# Varying a nanobody against a bacterial DUF1737 protein

The target was a bacterial protein containing a DUF1737 domain, and the sequence used may represent only one domain of it.

Target sequence: MSTRVSFATIQTTLPGGDEDHYRLSQKVAERDQQLHDYGRHGYRLANTVTVAGTEFVTVIDTLTKEDD

The site spanned a helix and the neighboring strands. The helix supplied His21, Leu24, Val28, Arg31 and Leu35, while the strands supplied Leu14, Pro15, Leu45, Thr48, Thr50, Ala52, Phe56, Val57 and Val59. Two loops, Gly16 to Glu19 and Gly53 to Glu55, completed the surface.

The binder was a nanobody of 124 residues, numbered here sequentially along the chain rather than by an antibody convention.

Starting design: QVQLVESGGGLVQAGDSLRLACAASGITDSIIFQGWFRQAPGKEREYIARIFAKNGSTYYADSVKGRYTISRDNAKNTAYLQMNSLKPEDTANYYCAALILSYSGGSVPIGFYWGQGTQVTVSS

Here is the predicted structure of the unmutated complex.
Amino acid sequence: MSTRVSFATIQTTLPGGDEDHYRLSQKVAERDQQLHDYGRHGYRLANTVTVAGTEFVTVIDTLTKEDD
Amino acid sequence: QVQLVESGGGLVQAGDSLRLACAASGITDSIIFQGWFRQAPGKEREYIARIFAKNGSTYYADSVKGRYTISRDNAKNTAYLQMNSLKPEDTANYYCAALILSYSGGSVPIGFYWGQGTQVTVSS
Repeated sequence: MSTRVSFATIQTTLPGGDEDHYRLSQKVAERDQQLHDYGRHGYRLANTVTVAGTEFVTVIDTLTKEDD
Repeated sequence: QVQLVESGGGLVQAGDSLRLACAASGITDSIIFQGWFRQAPGKEREYIARIFAKNGSTYYADSVKGRYTISRDNAKNTAYLQMNSLKPEDTANYYCAALILSYSGGSVPIGFYWGQGTQVTVSS
């Protein structure tokens, strides 16, 4: 029997021109919370990439879970 | 362990130039951005410039725009701040900062890191 795998993606947008560290910290904490939640449901982080724009960087996390 | 080490500070005359360097060590290839803050005596910390590691996009505060240039050597994980036409009001302790993805055993936490600072003093 082959193992089935489920995938999930988390996308986090990080501001790079914000004078206030508060918003950056909020976005990092939101990502941490999402990673924790997926971890409680059996997912593990498989890959993380960043995509840079002019004013923002987007962090894309790919998570996997082995089913049954 | 991630470490940021600033260098290049010193005492100069108004109108002079200085180049600060911020070397990042103890990391993998995943700096999101490096930047510079400064704090003058009795004043709040000021965010002055940053550069995205991946595409080189820059930001400058209005107070330094046109006089300061940030750049990065990707191979060395080092950011540089070229400061031209320095004024006495640029006198401050300059801190390097970086936002970093840290790879750790199936986790990729994001952290904000600071250097110890380097003093720049501009006399009239």

All structures and binding effects described here were computed, not measured. In the starting model, the nanobody's CDR2 loop hydrogen-bonded to exposed target backbone, CDR3 lay against the helix and strands, and CDR1 and the framework added further contacts. Each candidate was compared with its parent, the best design up to that point.

## Candidate 1: Phe52Ile + Ser57Ile + Val108Pro + Ile110Glu

These four replacements were computed to be strongly unfavorable, and no reliable complex emerged. In the parent's CDR2, Phe52 packed against target Gly16, Gly53, Glu55, Phe56 and Val57, and Ser57 hydrogen-bonded to the backbone of target Thr54. In CDR3, the backbone of Val108 bonded to target Arg31, and Ile110 packed against target Val28, Arg31 and Val59.

The candidate removed a ring and a hydroxyl, constrained the backbone with proline, and put a charge beside nonpolar side chains. Any of these could have been responsible.

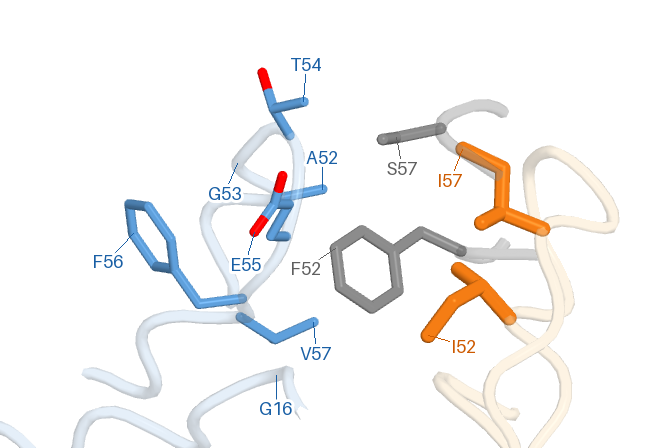
Phe52Ile and Ser57Ile near target Gly16 and Ala52 to Val57, with old side chains in gray, new ones in orange and target residues in blue. Throughout, dashed lines are the polar contacts of just the one model drawn; the text counts only contacts that most of the models share.

## Candidate 2: Phe52Met

Computation rated Phe52Met strongly unfavorable. The binding pose became uncertain, so the methionine could not be assigned contacts. Methionine is hydrophobic but narrow and flexible, and it may have covered the target's Gly16 and Gly53 less well than a flat ring. Glycine has no side chain, so a ring can lie close against its backbone.

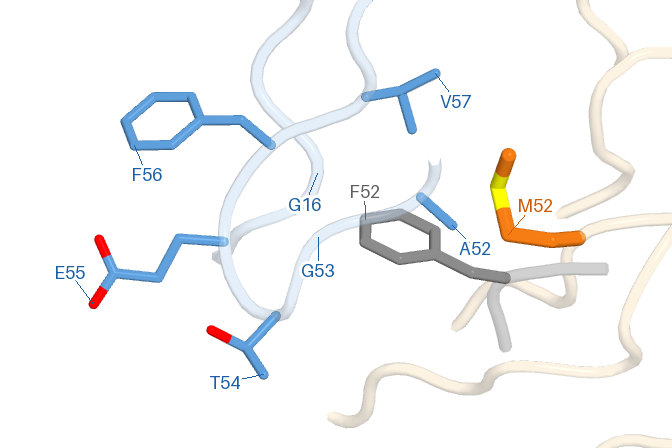
Phe52Met beside target Gly16 and Ala52 to Val57.

## Candidate 3: Phe52Trp

Tryptophan at binder position 52 was also computed to be highly unfavorable, with no dependable pose. Aromatic character alone was therefore not enough. The larger indole may not have fitted where phenylalanine lay, between target Gly16 and the turn leading to target Phe56.

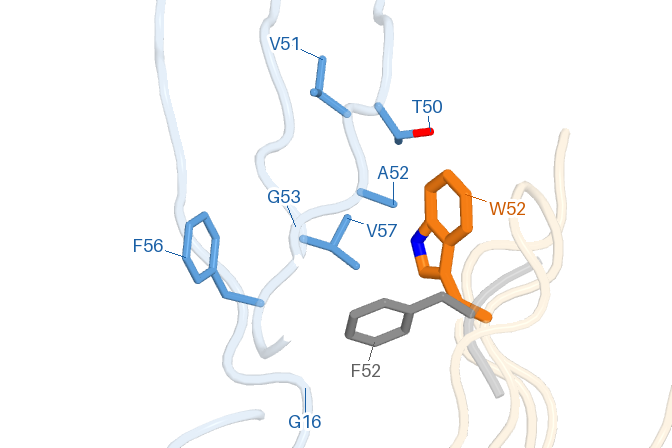
Phe52Trp with target Gly16, Thr50 to Gly53, Phe56 and Val57.

## Candidate 4: Ile110Arg

A strongly unfavorable effect was predicted for Ile110Arg in CDR3. No trustworthy arrangement replaced the parent's packing against target Val28, Arg31 and Val59. Arginine would have brought a positive charge next to two valines and another arginine, a plausible mismatch in both polarity and shape.

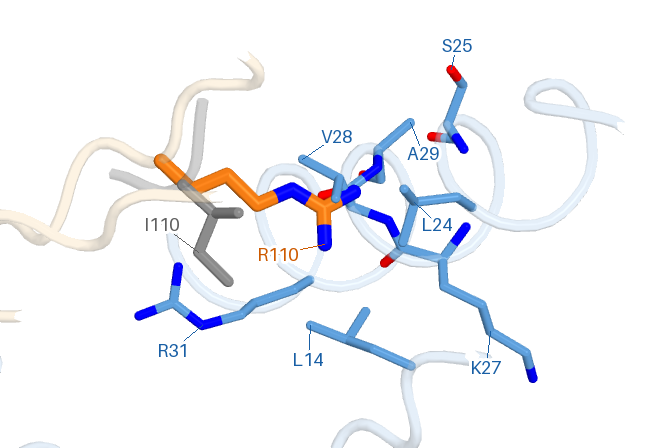
Ile110Arg, overlaid on the parent's pose, near target Leu14, Leu24, Val28 and Arg31.

## Candidate 5: Phe52Tyr

Phe52Tyr was computed to be strongly unfavorable, and the nanobody could not be placed with confidence. Tyrosine differs from phenylalanine only by a hydroxyl at the tip of the ring. That group may have lacked room or a hydrogen-bond partner near target Phe56 and Val57.

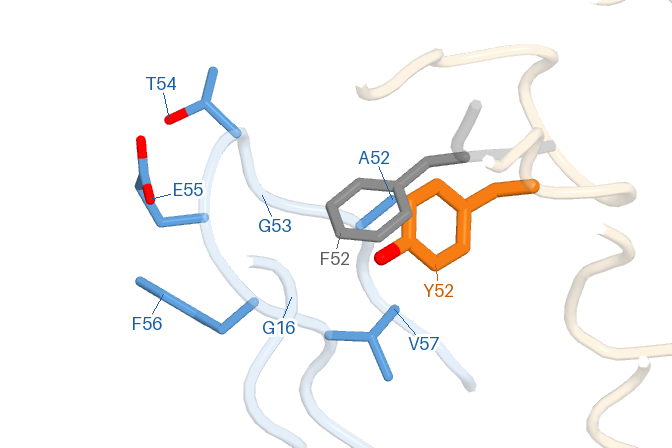
Phe52Tyr next to target Gly16 and Ala52 to Val57.

## Candidate 6: Ser57Arg

The prediction for Ser57Arg was highly unfavorable, again without a reliable complex. The parent's serine both packed against target Thr54 and hydrogen-bonded to its backbone. Arginine can also donate hydrogen bonds, but its long side chain was probably ill suited to such a close contact. Having target Glu55 nearby as a possible charge partner did not make up the loss.

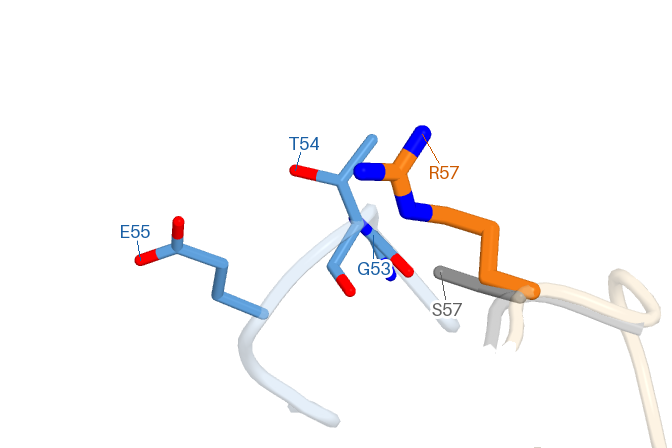
Ser57Arg, overlaid on the parent's pose, beside target Gly53, Thr54 and Glu55.

## Candidate 7: Arg50Tyr + Ser57Leu + Ile110Val + Phe112Tyr

This combination was computed to be strongly unfavorable and left the pose unresolved. In the parent, binder Arg50 bridged both target loops through hydrogen bonds to the backbone of Gly16 and Thr54. Tyrosine's single hydroxyl could hardly reproduce that bridge, and leucine had no polar group to replace that of binder Ser57. The candidate also shortened binder Ile110 and added a hydroxyl to binder Phe112, which had packed against target His21 and Leu24. The separate effects could not be distinguished.

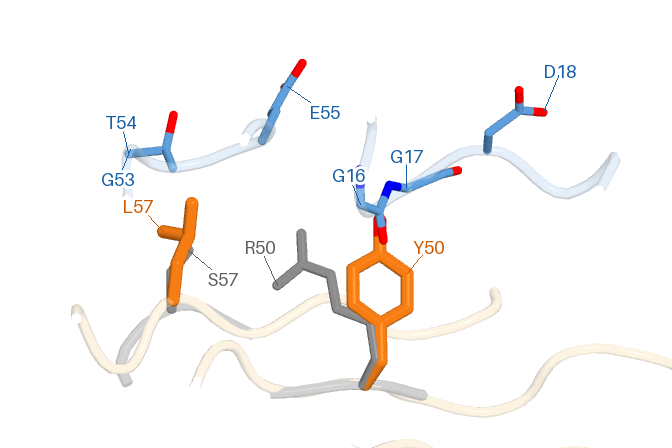
Arg50Tyr and Ser57Leu, overlaid on the parent's pose, with target Gly16 to Asp18 and Gly53 to Glu55.

## Candidate 8: Phe33Tyr

Phe33Tyr in CDR1 was computed to be favorable, and this candidate became the parent. Both the old and the new ring only grazed target Pro15, Gly16 and Leu24, so the contacts at this position did not explain the gain. A loosely packed ring may simply have had space for a hydroxyl.

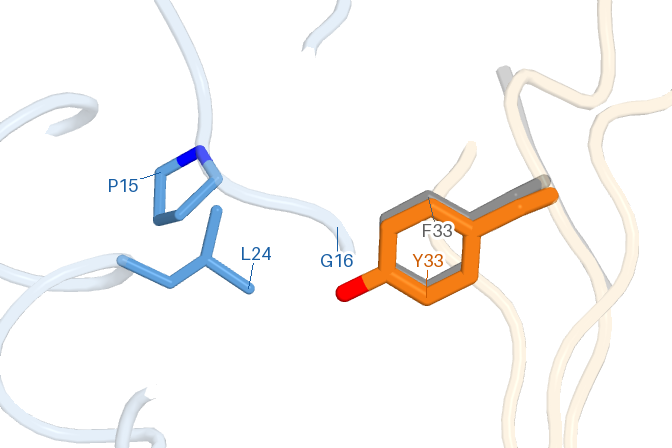
Phe33Tyr near target Pro15, Gly16 and Leu24.

## Candidate 9: Phe52Gly

On the Tyr33 parent, computation found Phe52Gly strongly unfavorable, and no credible pose remained. The ring in this parent covered target Gly16, Ala52, Gly53, Glu55, Phe56 and Val57. Glycine removed all of that side-chain surface and may also have made CDR2 more flexible.

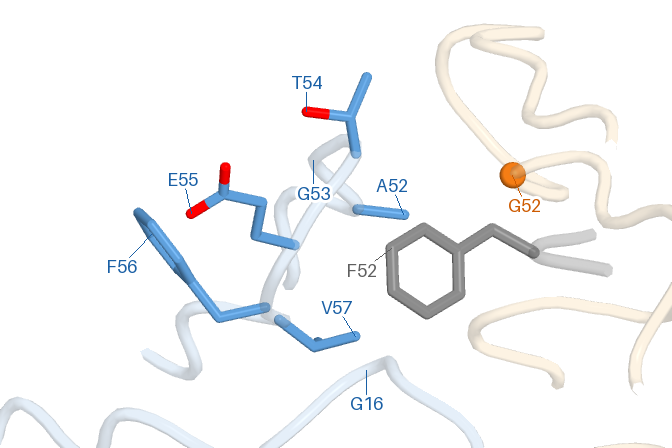
Phe52Gly with target Gly16 and Ala52 to Val57.

## Candidate 10: Phe52Met

Phe52Met was computed to be unfavorable on the Tyr33 parent, though less severely than on the starting design. This time the contacts could be read: methionine packed against target Ala52 and Val57 but gave up Gly16, Gly53, Glu55 and Phe56. Binder Asn55 also lost its hydrogen bond to the backbone of target Gly53. New packing between binder Ile32 and target Thr50 apparently did not compensate, and the parent was kept.

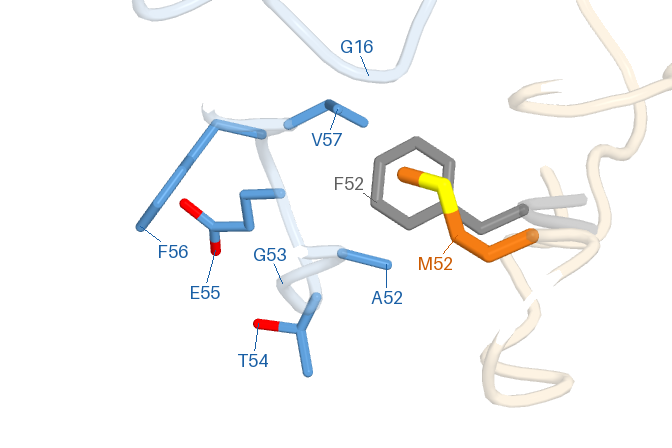
Phe52Met on the Tyr33 parent, beside target Gly16 and Ala52 to Val57.

## Candidate 11: Ile110Met

A highly unfavorable result was computed for Ile110Met, with no secure placement of the nanobody. In this parent, the isoleucine reached target Leu14 as well as Val28, Arg31 and Val59. Methionine has a similar volume and is also nonpolar, which suggested that the compact, branched shape of isoleucine mattered.

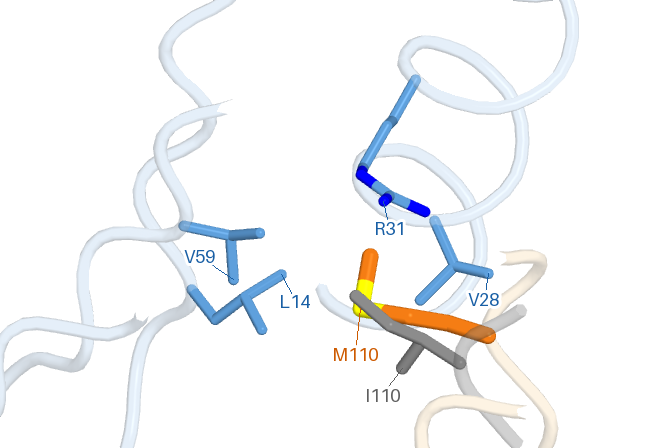
Ile110Met among target Leu14, Val28, Arg31 and Val59.

## Candidate 12: Phe52Met + Tyr103Ser + Val108Ser + Pro109Arg

Together these replacements were computed to be favorable, and all four passed into the new parent. Binder Met52 packed only against target Phe56. In CDR3, Val108 had packed against target Leu45 and Thr48 and bonded to target Arg31 through its backbone. Ser108 gave up the packing and hydrogen-bonded to Arg31, a natural partner for a small polar residue.

Binder Tyr103 had brushed target Thr48, whereas Ser103 made no persistent contact. Binder Arg109, like the proline before it, touched target Arg31 only lightly. In the framework, Phe37 regained its packing against target His21.

Phe52Met alone had been unfavorable on the same parent, so the three CDR3 replacements as a group made the difference. None could be credited individually, and the contacts did not clearly account for the reversal.

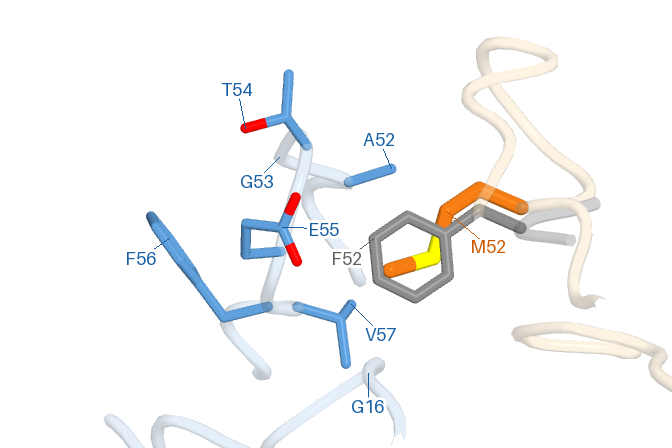
Phe52Met in the four-replacement candidate, with target Gly16 and Ala52 to Val57.

## Candidate 13: Ile110Val

Ile110Val was predicted to be strongly unfavorable. Valine kept the contact with target Val28 but lost Leu14, Arg31 and Val59. Binder Asn55 lost its bond to the backbone of target Gly53, while binder Met52 gained packing against target Ala52. Valine is branched like isoleucine but one carbon shorter, and it seemed unable to span the gap between helix and strands.

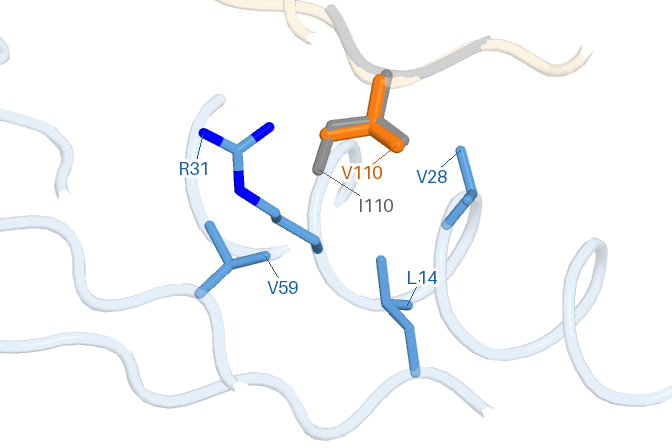
Ile110Val with target Leu14, Val28, Arg31 and Val59.

## Candidate 14: Ile110Trp

Computation likewise rated Ile110Trp strongly unfavorable, and the pose was no longer well defined. The rigid indole was probably too bulky for the space bounded by target Leu14, Val28, Arg31 and Val59. With smaller, unbranched and charged alternatives also faring badly, the position appeared to need a close fit in both shape and polarity.

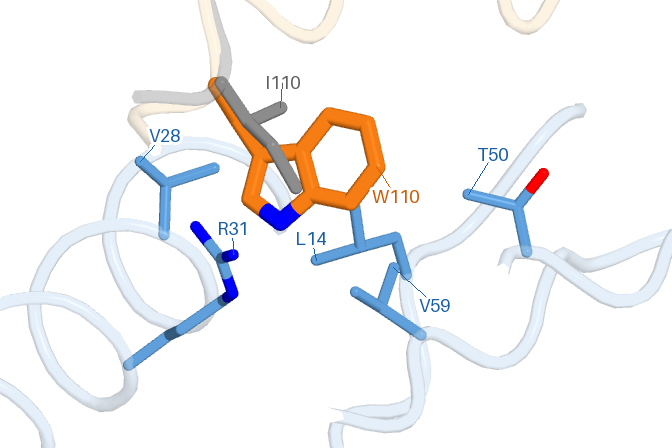
Ile110Trp, overlaid on the parent's pose, near target Leu14, Val28, Arg31, Thr50 and Val59.

## Candidate 15: Ile32Leu

Ile32Leu in CDR1 was computed to be favorable and was carried forward. Leucine packed against the same target residues as isoleucine, Thr50 and Val57, but the surrounding contacts changed. Binder Tyr33 gained a hydrogen bond to the backbone of target Pro15 and packing against target Val57. Binder Leu99 reached target Leu14, while binder Leu101 lost contact with target Thr48. Moving the side-chain branch one carbon outward may have let the neighboring tyrosine settle closer to the target.

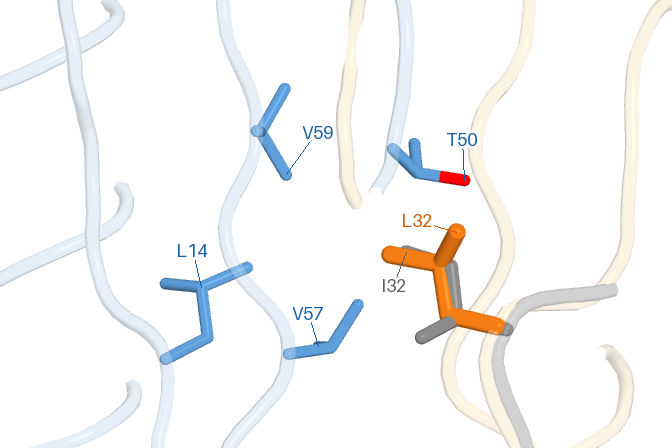
Ile32Leu beside target Leu14, Thr50, Val57 and Val59.

## Candidate 16: Tyr33Asn + Arg50Met + Ser57Thr + Ile110Val

The computed effect of this set was strongly unfavorable, and no reliable complex was obtained. Asparagine removed the binder ring that packed against target Pro15, Gly16 and Val57. Methionine could not supply binder Arg50's bonds to the backbone of target Gly16 and Thr54, while threonine kept the hydroxyl of binder Ser57 but added a methyl group. Ile110Val had already been highly unfavorable alone, so little could be concluded about the other three replacements.

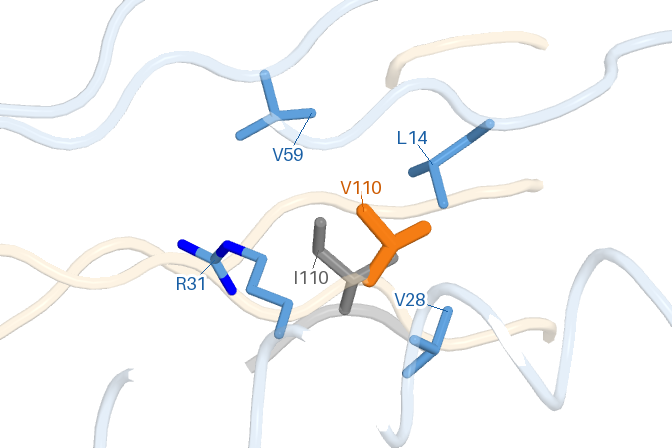
Ile110Val, overlaid on the parent's pose, among target Leu14, Val28, Arg31 and Val59.

## The resulting design

Candidate 15 was the best overall, carrying Ile32Leu + Phe33Tyr + Phe52Met + Tyr103Ser + Val108Ser + Pro109Arg. It was computed to be far more favorable than the starting design, and its interface was modelled with confidence.

Final design: QVQLVESGGGLVQAGDSLRLACAASGITDSILYQGWFRQAPGKEREYIARIMAKNGSTYYADSVKGRYTISRDNAKNTAYLQMNSLKPEDTANYYCAALILSSSGGSSRIGFYWGQGTQVTVSS

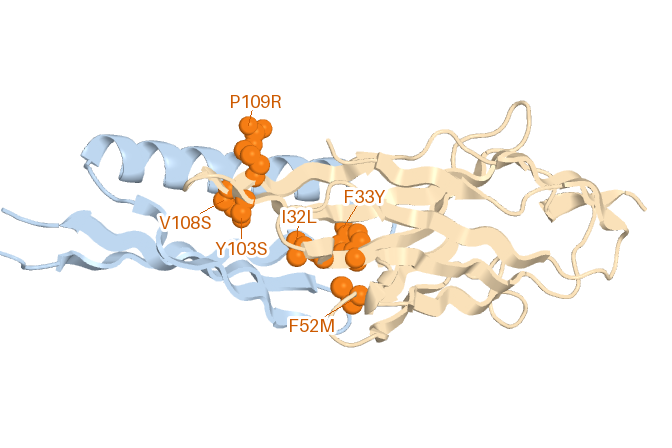
The whole final complex, with the target in pale blue, the binder in pale orange and the side chains that differ from the start as orange spheres.

## What the target asks of a binder

The predictions favored a closely fitted nonpolar residue between the target's helix and strands. Isoleucine at binder position 110 filled that role against target Leu14, Val28, Arg31 and Val59, whereas valine, methionine, tryptophan and arginine were each strongly disfavored. Binder Leu99, Phe112, Phe37 and Trp114 extended the packing over target Leu14, Leu24 and His21, although their individual contributions were not isolated.

At the target's loops and the adjoining strand, the best model relied on hydrogen bonds to backbone from binder Tyr47, Arg50, Lys54, Asn55 and Ser57. Every candidate that replaced Arg50 or Ser57 was strongly disfavored, but only Ser57Arg was examined alone. The predictions thus supported keeping these polar groups and avoiding a long side chain at binder position 57.

In CDR1, the predictions favored Leu32 against target Thr50 and Val57, with Tyr33 bonding to the backbone of target Pro15. At binder position 52, phenylalanine was preferred to every single replacement tried: glycine, methionine, tyrosine and tryptophan. Methionine appeared in a favored design only alongside Ser103, Ser108 and Arg109, with Ser108 bonding to target Arg31, so those four replacements are best kept together.